Substitutions in a minibinder against an EfeO-type cupredoxin-like domain-containing protein

The starting design was a 63-residue, three-helix minibinder set against the loops of an EfeO-type cupredoxin-like domain-containing protein. All structures and binding outcomes here were predicted by a model, not measured.

Target sequence: MKTLNRRDFGVQLGLALAAAMLLPATKARADDMDVHIDNFVFQPAELKIKVGTTVTWTNRDDIPHTVVSAGKFRSKTLDTDDKFSFTFTNAGEYKYFCSLHPHMTGMIKVE

Starting binder: MSREEPKNMIKTKEDTERYYNMILKDFRDLLKNGGLSEAAAAETKQMMKEVRAIKKRKLKKFQ

Structure prediction before any mutation:
């Protein structure tokens, strides 16, 4: 049996609400993660994290960039070596992009 | 350790000016023709202010 709590089927709303937190001791421990902005690319472009993770973007280009997810978060303009951090407290998928170069896109998947 | 040069570094003053002026022109065109909401226009103007400040810092490196 993979988890004893898989039998609590009460929450199926397609949300990690996990609200189903039927396991008081199962709060995911999140490791902080880094995304580098390098050569007009978010590296990694797709990142999967647990609820509670803080992600830090660092711009490695001499060209400024931004990190924007409409309605969810927006960095200032990041010059070389500038950083932006955001802590993801809700499960879901978060598409984001650079507003200076809109074809630069990324995705954070929080579970 | 020594700090390495940033990726995609623009090496000349003229190319730096050209690059940042291109970005700022794109934002001006967006403000003029883009049908932006009041909030989006304000955000665009704030980004332009930030880009202008960065342009000035980059140009100082060629003095």
């Amino acid at each position: 049996m993979k988890t004893l709590n898989r039998r609590d089927f009460g929450v199926q709303l397609g949300l990690a609400l996990a609200a189903a937190m039927l396991l008081p001791a199962t709060k995911a421990r999140a490791d902080d993660m880094d995304v580098h902005i390098d050569n007009f690319v978010f590296q990694p472009a797709e990142l999967k994290i647990k609820v509670g993770t803080t992600v830090t973007w660092t711009n490695r280009d001499d060209i400024p960039h931004t990190v924007v997810s409409a309605g969810k978060f927006r960095s200032k303009t990041l010059d070389t070596d500038d950083k932006f951090s955001f802590t993801f407290t809700n499960a879901g998928e978060y598409k984001y992009f650079c507003s200076l170069h809109p074809h630069m896109t990324g995705m954070i998947k929080v579970e | 350790m020594s700090r390495e040069e940033p990726k995609n570094m623009i090496k000349t003053k003229e190319d730096t000016e050209r690059y940042y002026n291109m970005i700022l022109k794109d934002f001006r065109d967006l403000l003029k023709n883009g049908g932006l909401s009041e909030a989006a226009a304000a955000e665009t103007k704030q980004m332009m202010k930030e880009v202008r400040a960065i342009k000035k810092r980059k140009l100082k490196k060629f003095q």

Helix 1 lay along target Asn39 and Asp61 to Ile63. Helix 2 placed Tyr19, Tyr20 and Phe27 on target Ile63, Pro64 and Leu100, respectively. From helix 3, Glu50 hydrogen-bonded to target Thr77, while Arg57 and Lys58 paired with target Asp79. All substitutions were in the binder, and "the baseline" means the best design at the time.

1. Pro6→Ser + Tyr19→Arg was predicted to be highly detrimental to binding relative to the start. Pro6 had rested on target Asp62 and Thr80, and Tyr19 had covered target Ile63 while hydrogen-bonding to target His101. The variant could not be placed reliably, so its contacts offered no explanation.

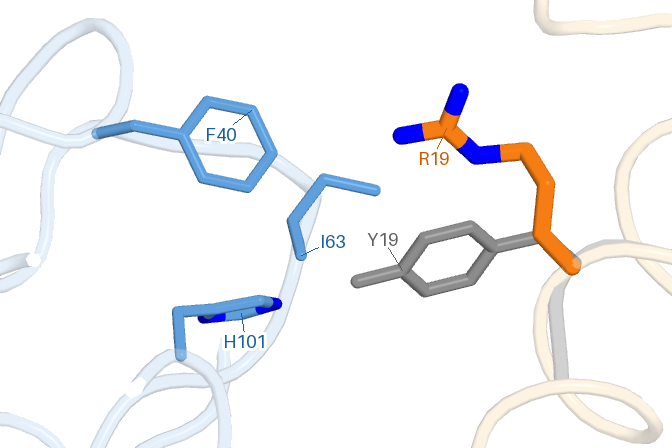
Tyr19→Arg overlaid on the earlier pose, with the old side chain gray, the new one orange, and target Phe40, Ile63 and His101 blue. Each close-up shows one of several predicted models, with close polar atoms joined by dashes; the description keeps to bonds found in a majority of the models.

2. With Ile23→Leu + Met47→Glu, computed binding came out stronger, and this became the baseline. Position 23 only grazed the target either way. Met47 had leaned on target Ser99, whereas Glu47 hydrogen-bonded to it and formed a salt bridge with target Arg74. A carboxylate plausibly suited that polar, basic patch, although neither substitution was tested alone.

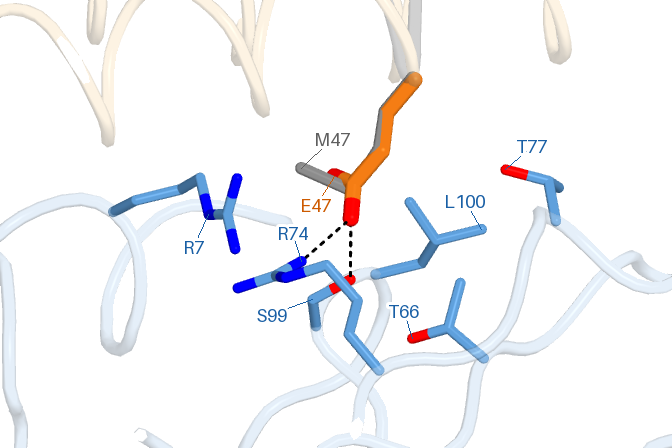
Met47→Glu near target Arg74, Ser99 and Leu100, with the old binder overlaid on the new pose.

3. Next came Leu23→Phe + Arg57→Ala, which sharply lowered predicted affinity. Phe23 reached target Leu100 and His101, but Ala57 gave up the salt bridge to target Asp79. The binder also shifted, and its Asn8 and Met9 lost contacts. The added packing apparently could not cover these losses, or the larger ring itself displaced the binder.

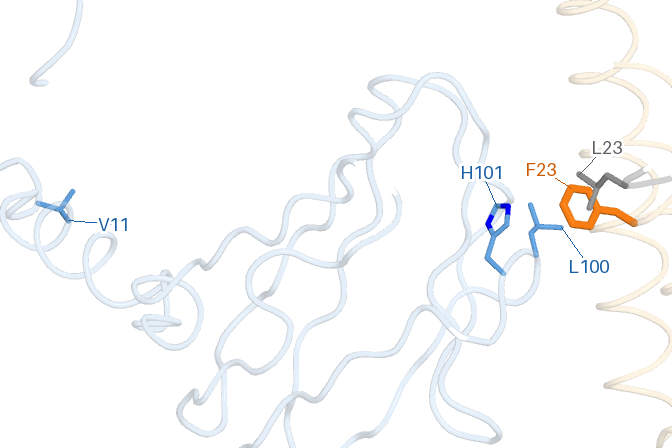
Leu23→Phe with target Val11, Leu100 and His101.

4. The binder was altered by Arg3→Pro, and its modelled grip stayed about the same. Neither residue made a lasting contact with the target, which fit the outcome, though binder Lys7 gained packing against target Asp61. The baseline was unchanged.

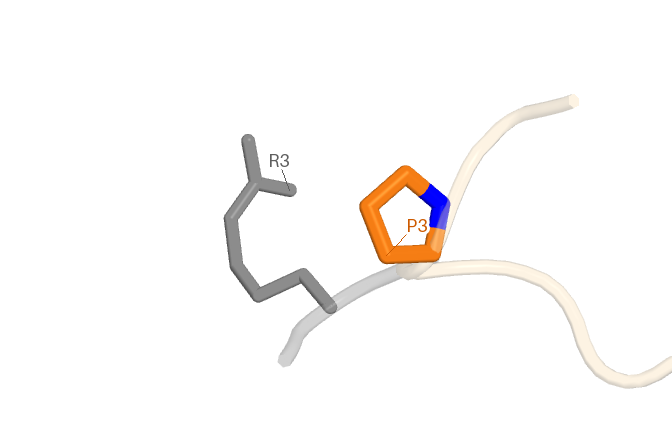
Arg3→Pro, with the old binder overlaid on the new pose.

5. Given Arg3→Pro + Phe27→Leu, the model expected improved binding, and both were carried forward. Since Pro3 alone had been neutral, Leu27 probably made the difference. It met target Leu100 just as Phe27 had, so the smaller aliphatic side chain may simply have fitted better. Elsewhere, binder Lys61 gained a salt bridge to target Asp62, and binder Ile54 left target Pro64.

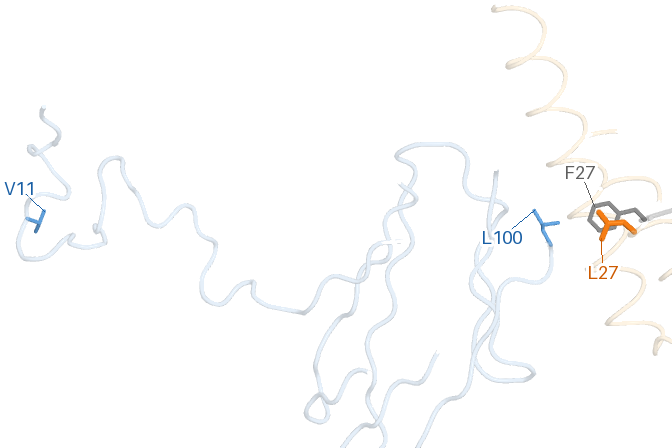
Phe27→Leu with target Val11 and Leu100.

6. Asp15→Gly was predicted to benefit binding and joined the baseline. Neither residue held a target contact, so the effect was presumably indirect. Helix 1 rearranged its contacts: Pro3 and Pro6 settled on target Phe40 as Asn8 left it. At target Asp62, binder Ile10 traded a backbone hydrogen bond for packing, and binder Met9 lost touch. Glycine's flexibility may have allowed this, or shedding a negative charge may have helped against an acidic site.

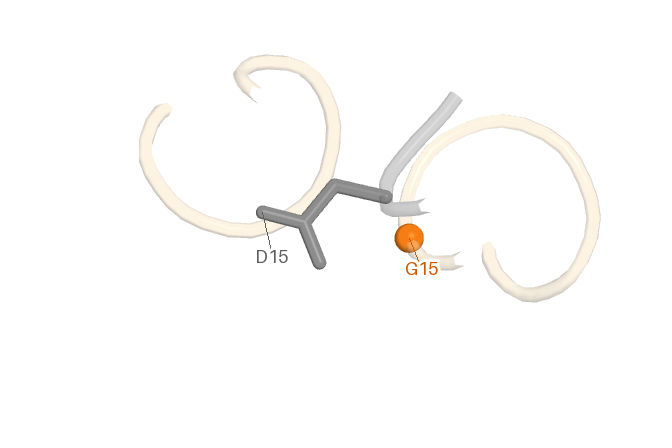
Asp15→Gly on the binder.

7. With Ile10→Met + Arg57→Asp, predicted binding came out weaker than the baseline's. Met10 kept target Ile63 but lost target Asp62. Asp57 put a negative charge beside target Asp79, where arginine had formed a salt bridge. That repulsion was a likely cost, and new bridges from binder Lys58 and Lys61 to target Asp62 did not rescue the variant.

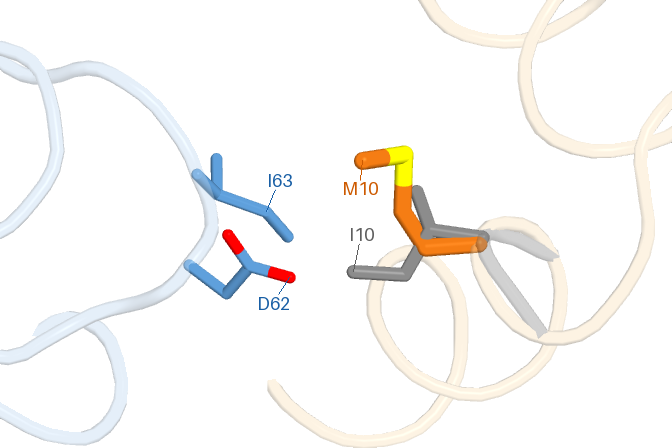
Ile10→Met beside target Asp62 and Ile63, with the old binder overlaid on the new pose.

8. For Lys7→Glu + Glu47→Lys, expected affinity was greatly lowered, and no dependable pose emerged. In the baseline, Lys7 had paired with target Asp61 and Glu47 with target Arg74. Both reversals would set like charges face to face, a reasonable explanation even though their shares could not be separated.

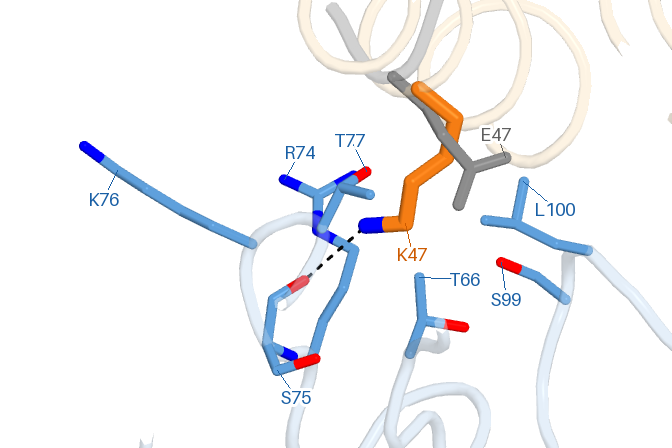
Glu47→Lys with target residues including Arg74, Lys76 and Ser99.

9. Altering the binder by Pro3→Tyr + Glu47→Asp loosened its predicted grip. Pro3 had nestled against target Asn39 and Phe40, but Tyr3 found no stable partner. Asp47 retained glutamate's contacts with target Arg74, Ser99 and Leu100. The visible loss was therefore at position 3, although the shorter acid could also have contributed.

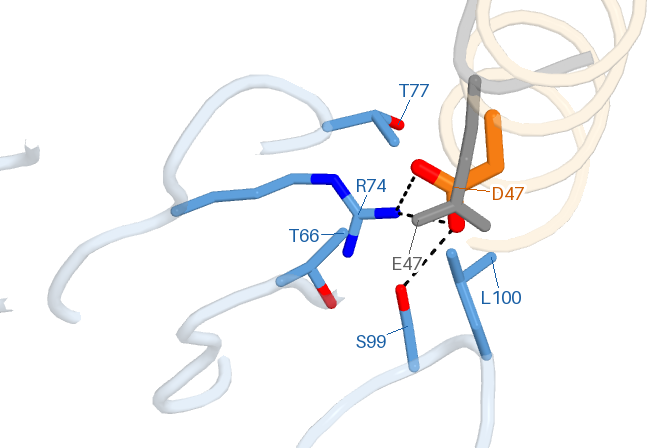
Glu47→Asp with target Arg74, Ser99 and Leu100.

10. Given Leu27→Phe + Glu47→Asp, the model expected diminished binding. Phe27 still touched target Leu100. Asp47 kept its polar partners but no longer reached that leucine, and binder Ile54 moved from target Asp79 to target Pro64. The result agreed with the preference for leucine suggested by variant 5, without isolating it.

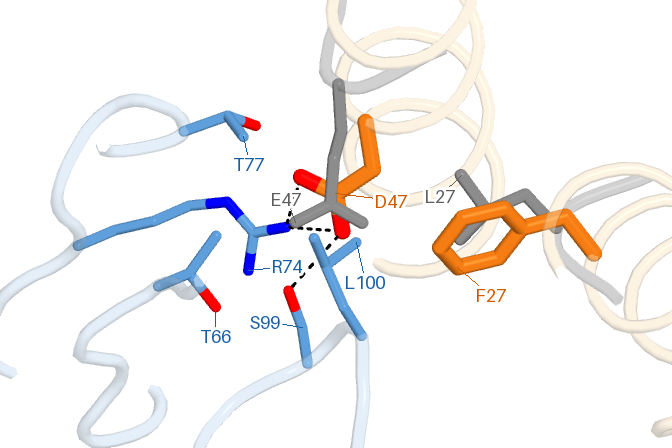
Leu27→Phe + Glu47→Asp with target Arg74, Ser99 and Leu100.

11. Glu50→Asn + Arg57→Tyr was computed to be very detrimental to binding. Glu50 had lain against target Lys76 and Thr77, hydrogen-bonding to both the backbone and side chain of the threonine. The shorter, neutral Asn50 only brushed that residue, and Tyr57 lost the bridge to target Asp79. Helix 3 thus seemed to lose much of its polar anchoring.

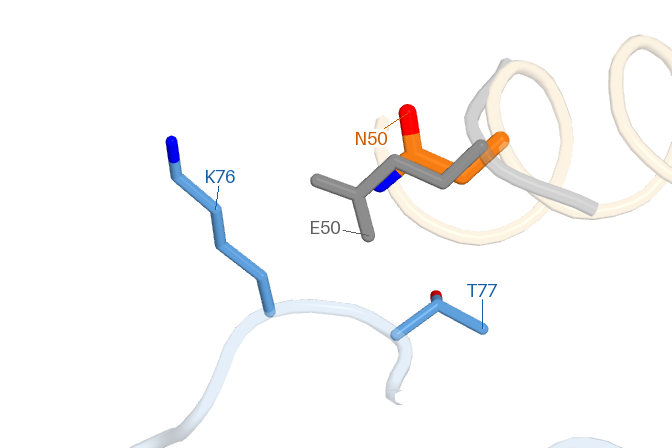
Glu50→Asn with target Lys76 and Thr77.

12. With Glu47→Asp + Lys58→Ala, modelled binding came out weaker. Asp47 preserved glutamate's contacts, while Ala58 could not replace lysine's salt bridge to target Asp79. The missing charge was the more obvious cause, but Asp47 had also been present in variants 9 and 10 and could not be assumed harmless.

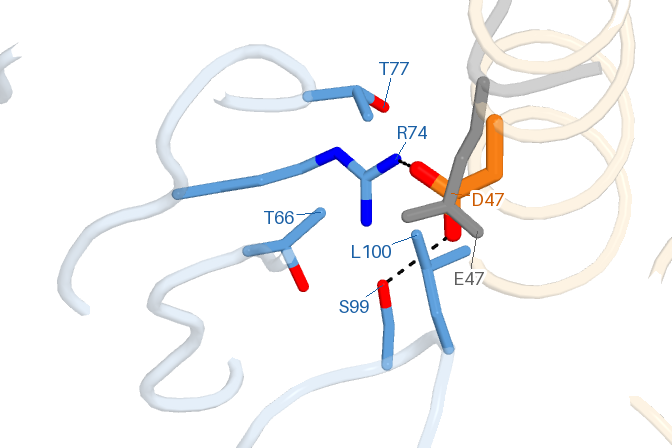
Glu47→Asp with target Thr66, Arg74, Thr77, Ser99 and Leu100.

13. Next came Pro6→Ala + Ile10→Pro, which lowered predicted affinity by a wide margin. Ala6 still touched target Phe40, but Pro10 lost isoleucine's packing against target Asp62 and Ile63. Proline also lacks an amide hydrogen and restricts the backbone, so it may have distorted this part of helix 1.

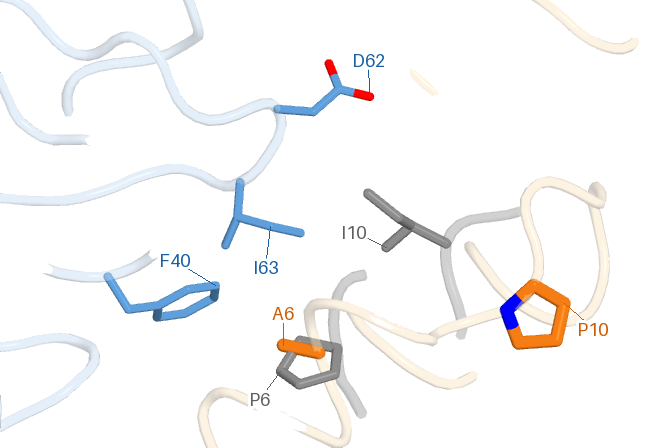
Pro6→Ala + Ile10→Pro with target Phe40, Asp62 and Ile63.

14. The binder was altered by Ala40→Glu, leaving its computed grip essentially as it was. This helix 3 position had no persistent target contact before or after, so the new charge presumably had little to act on. It was not carried forward.

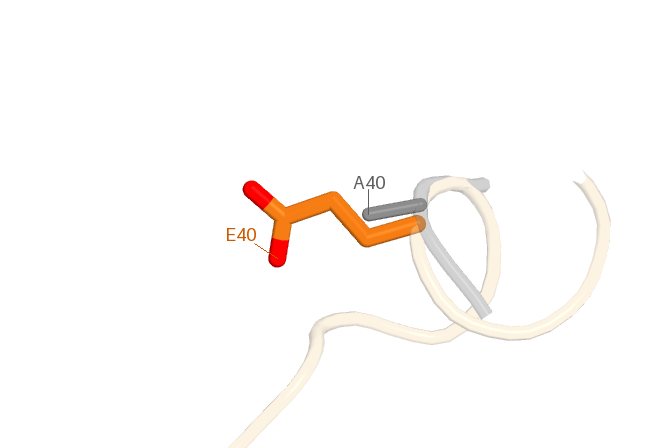
Ala40→Glu on the binder.

15. Given Glu50→Phe, the model expected diminished binding. The ring still lay against target Lys76 and Thr77 but could not make glutamate's hydrogen bonds to the threonine. As a single substitution, this was good evidence that the position needed polar bonding as well as packing.

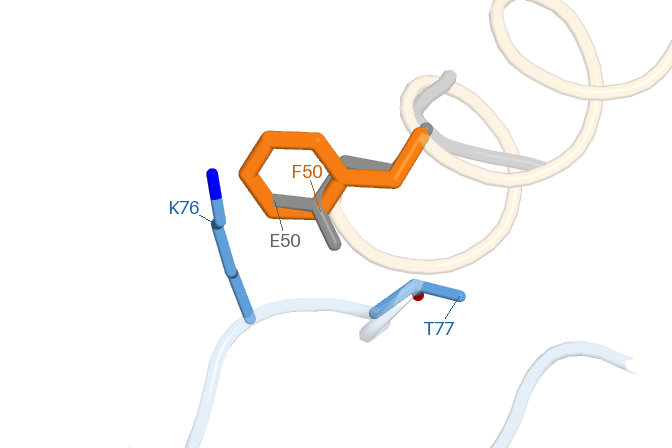
Glu50→Phe with target Lys76 and Thr77.

16. Tyr19→Arg + Glu43→Met was predicted to harm binding. Arg19 exchanged tyrosine's contacts with target Ile63 and His101 for a salt bridge to target Asp62. Met43 stayed against target Arg74 but lost the charge pairing. Binder Tyr20 and Leu23 gained contacts, while Pro3, Pro6 and Ile10 on helix 1 lost packing. The new interactions apparently did not repay the old ones.

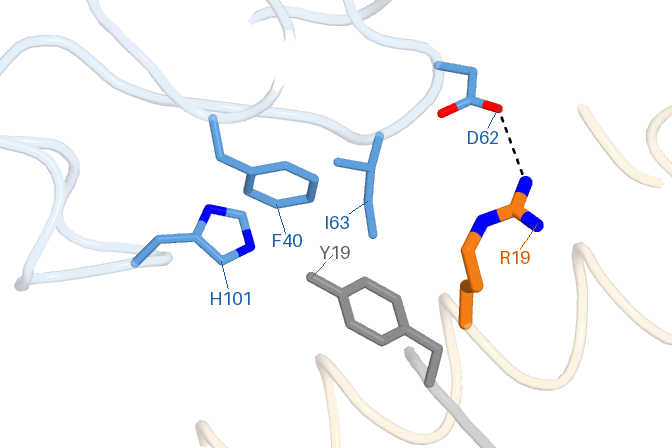
Tyr19→Arg with target Phe40, Asp62, Ile63 and His101.

17. With Lys7→Asp + Ile10→Tyr, predicted binding came out far weaker. Lys7 had stretched across target Asn39 and Phe40 and paired with target Asp61. Asp7 did neither, as might be expected of a short acid facing another acid. Tyr10 kept target Ile63 but lost target Asp62, and binder Pro3 slipped off target Phe40. Either substitution could have unsettled helix 1.

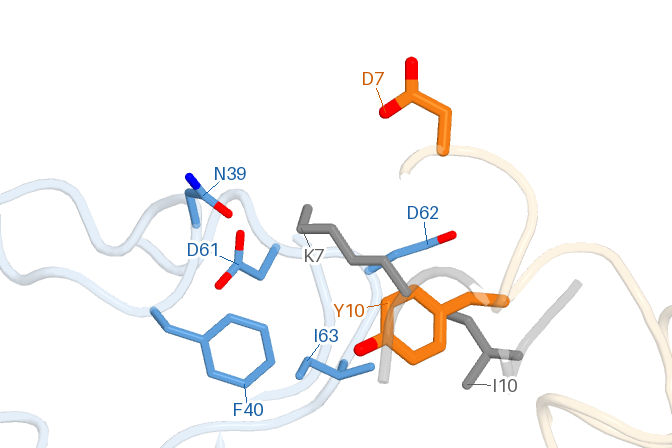
Lys7→Asp + Ile10→Tyr with target Asn39, Phe40, Asp61, Asp62 and Ile63.

The best design overall was variant 6, carrying Arg3→Pro + Asp15→Gly + Ile23→Leu + Phe27→Leu + Met47→Glu. It was predicted to bind far better than the start, with a confidently modelled interface.

Final binder: MSPEEPKNMIKTKEGTERYYNMLLKDLRDLLKNGGLSEAAAAETKQEMKEVRAIKKRKLKKFQ

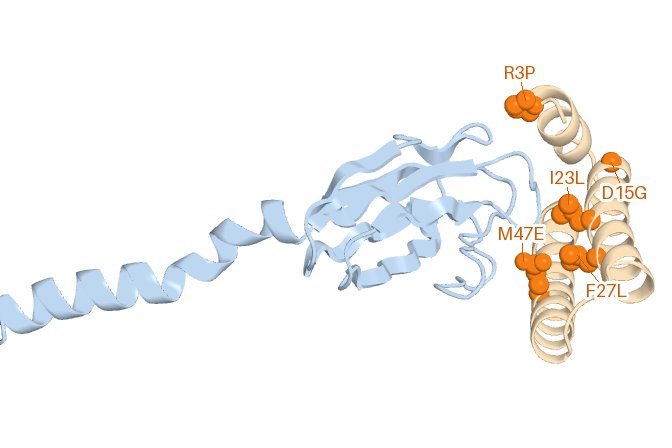
The final complex, with the target pale blue, the binder pale orange and side chains that differ from the start as orange spheres.

The predictions favored a binder that matched the target's charges patch by patch. Lys7 faced target Asp61, Arg57 and Lys58 faced target Asp79, and Glu43 and Glu47 faced target Arg74. Position 50 did best with glutamate, which could hydrogen-bond to target Thr77.

They also favored compact nonpolar packing: Pro3 and Pro6 on target Phe40, Ile10 on target Ile63, and Leu27 on target Leu100. Binder Tyr19 combined ring packing with a hydrogen bond to target His101, and Gly15 seemed to help indirectly. Binder Tyr20, Val51 and Ile54 added packing but were never varied.

Most substitutions came in pairs, so individual preferences remained inferences. With that caveat, the predictions argued against acids at binder positions 7 and 57, lysine or aspartate at 47, proline at 10, arginine at 19, and removing the side chains that held target Thr77 and Asp79.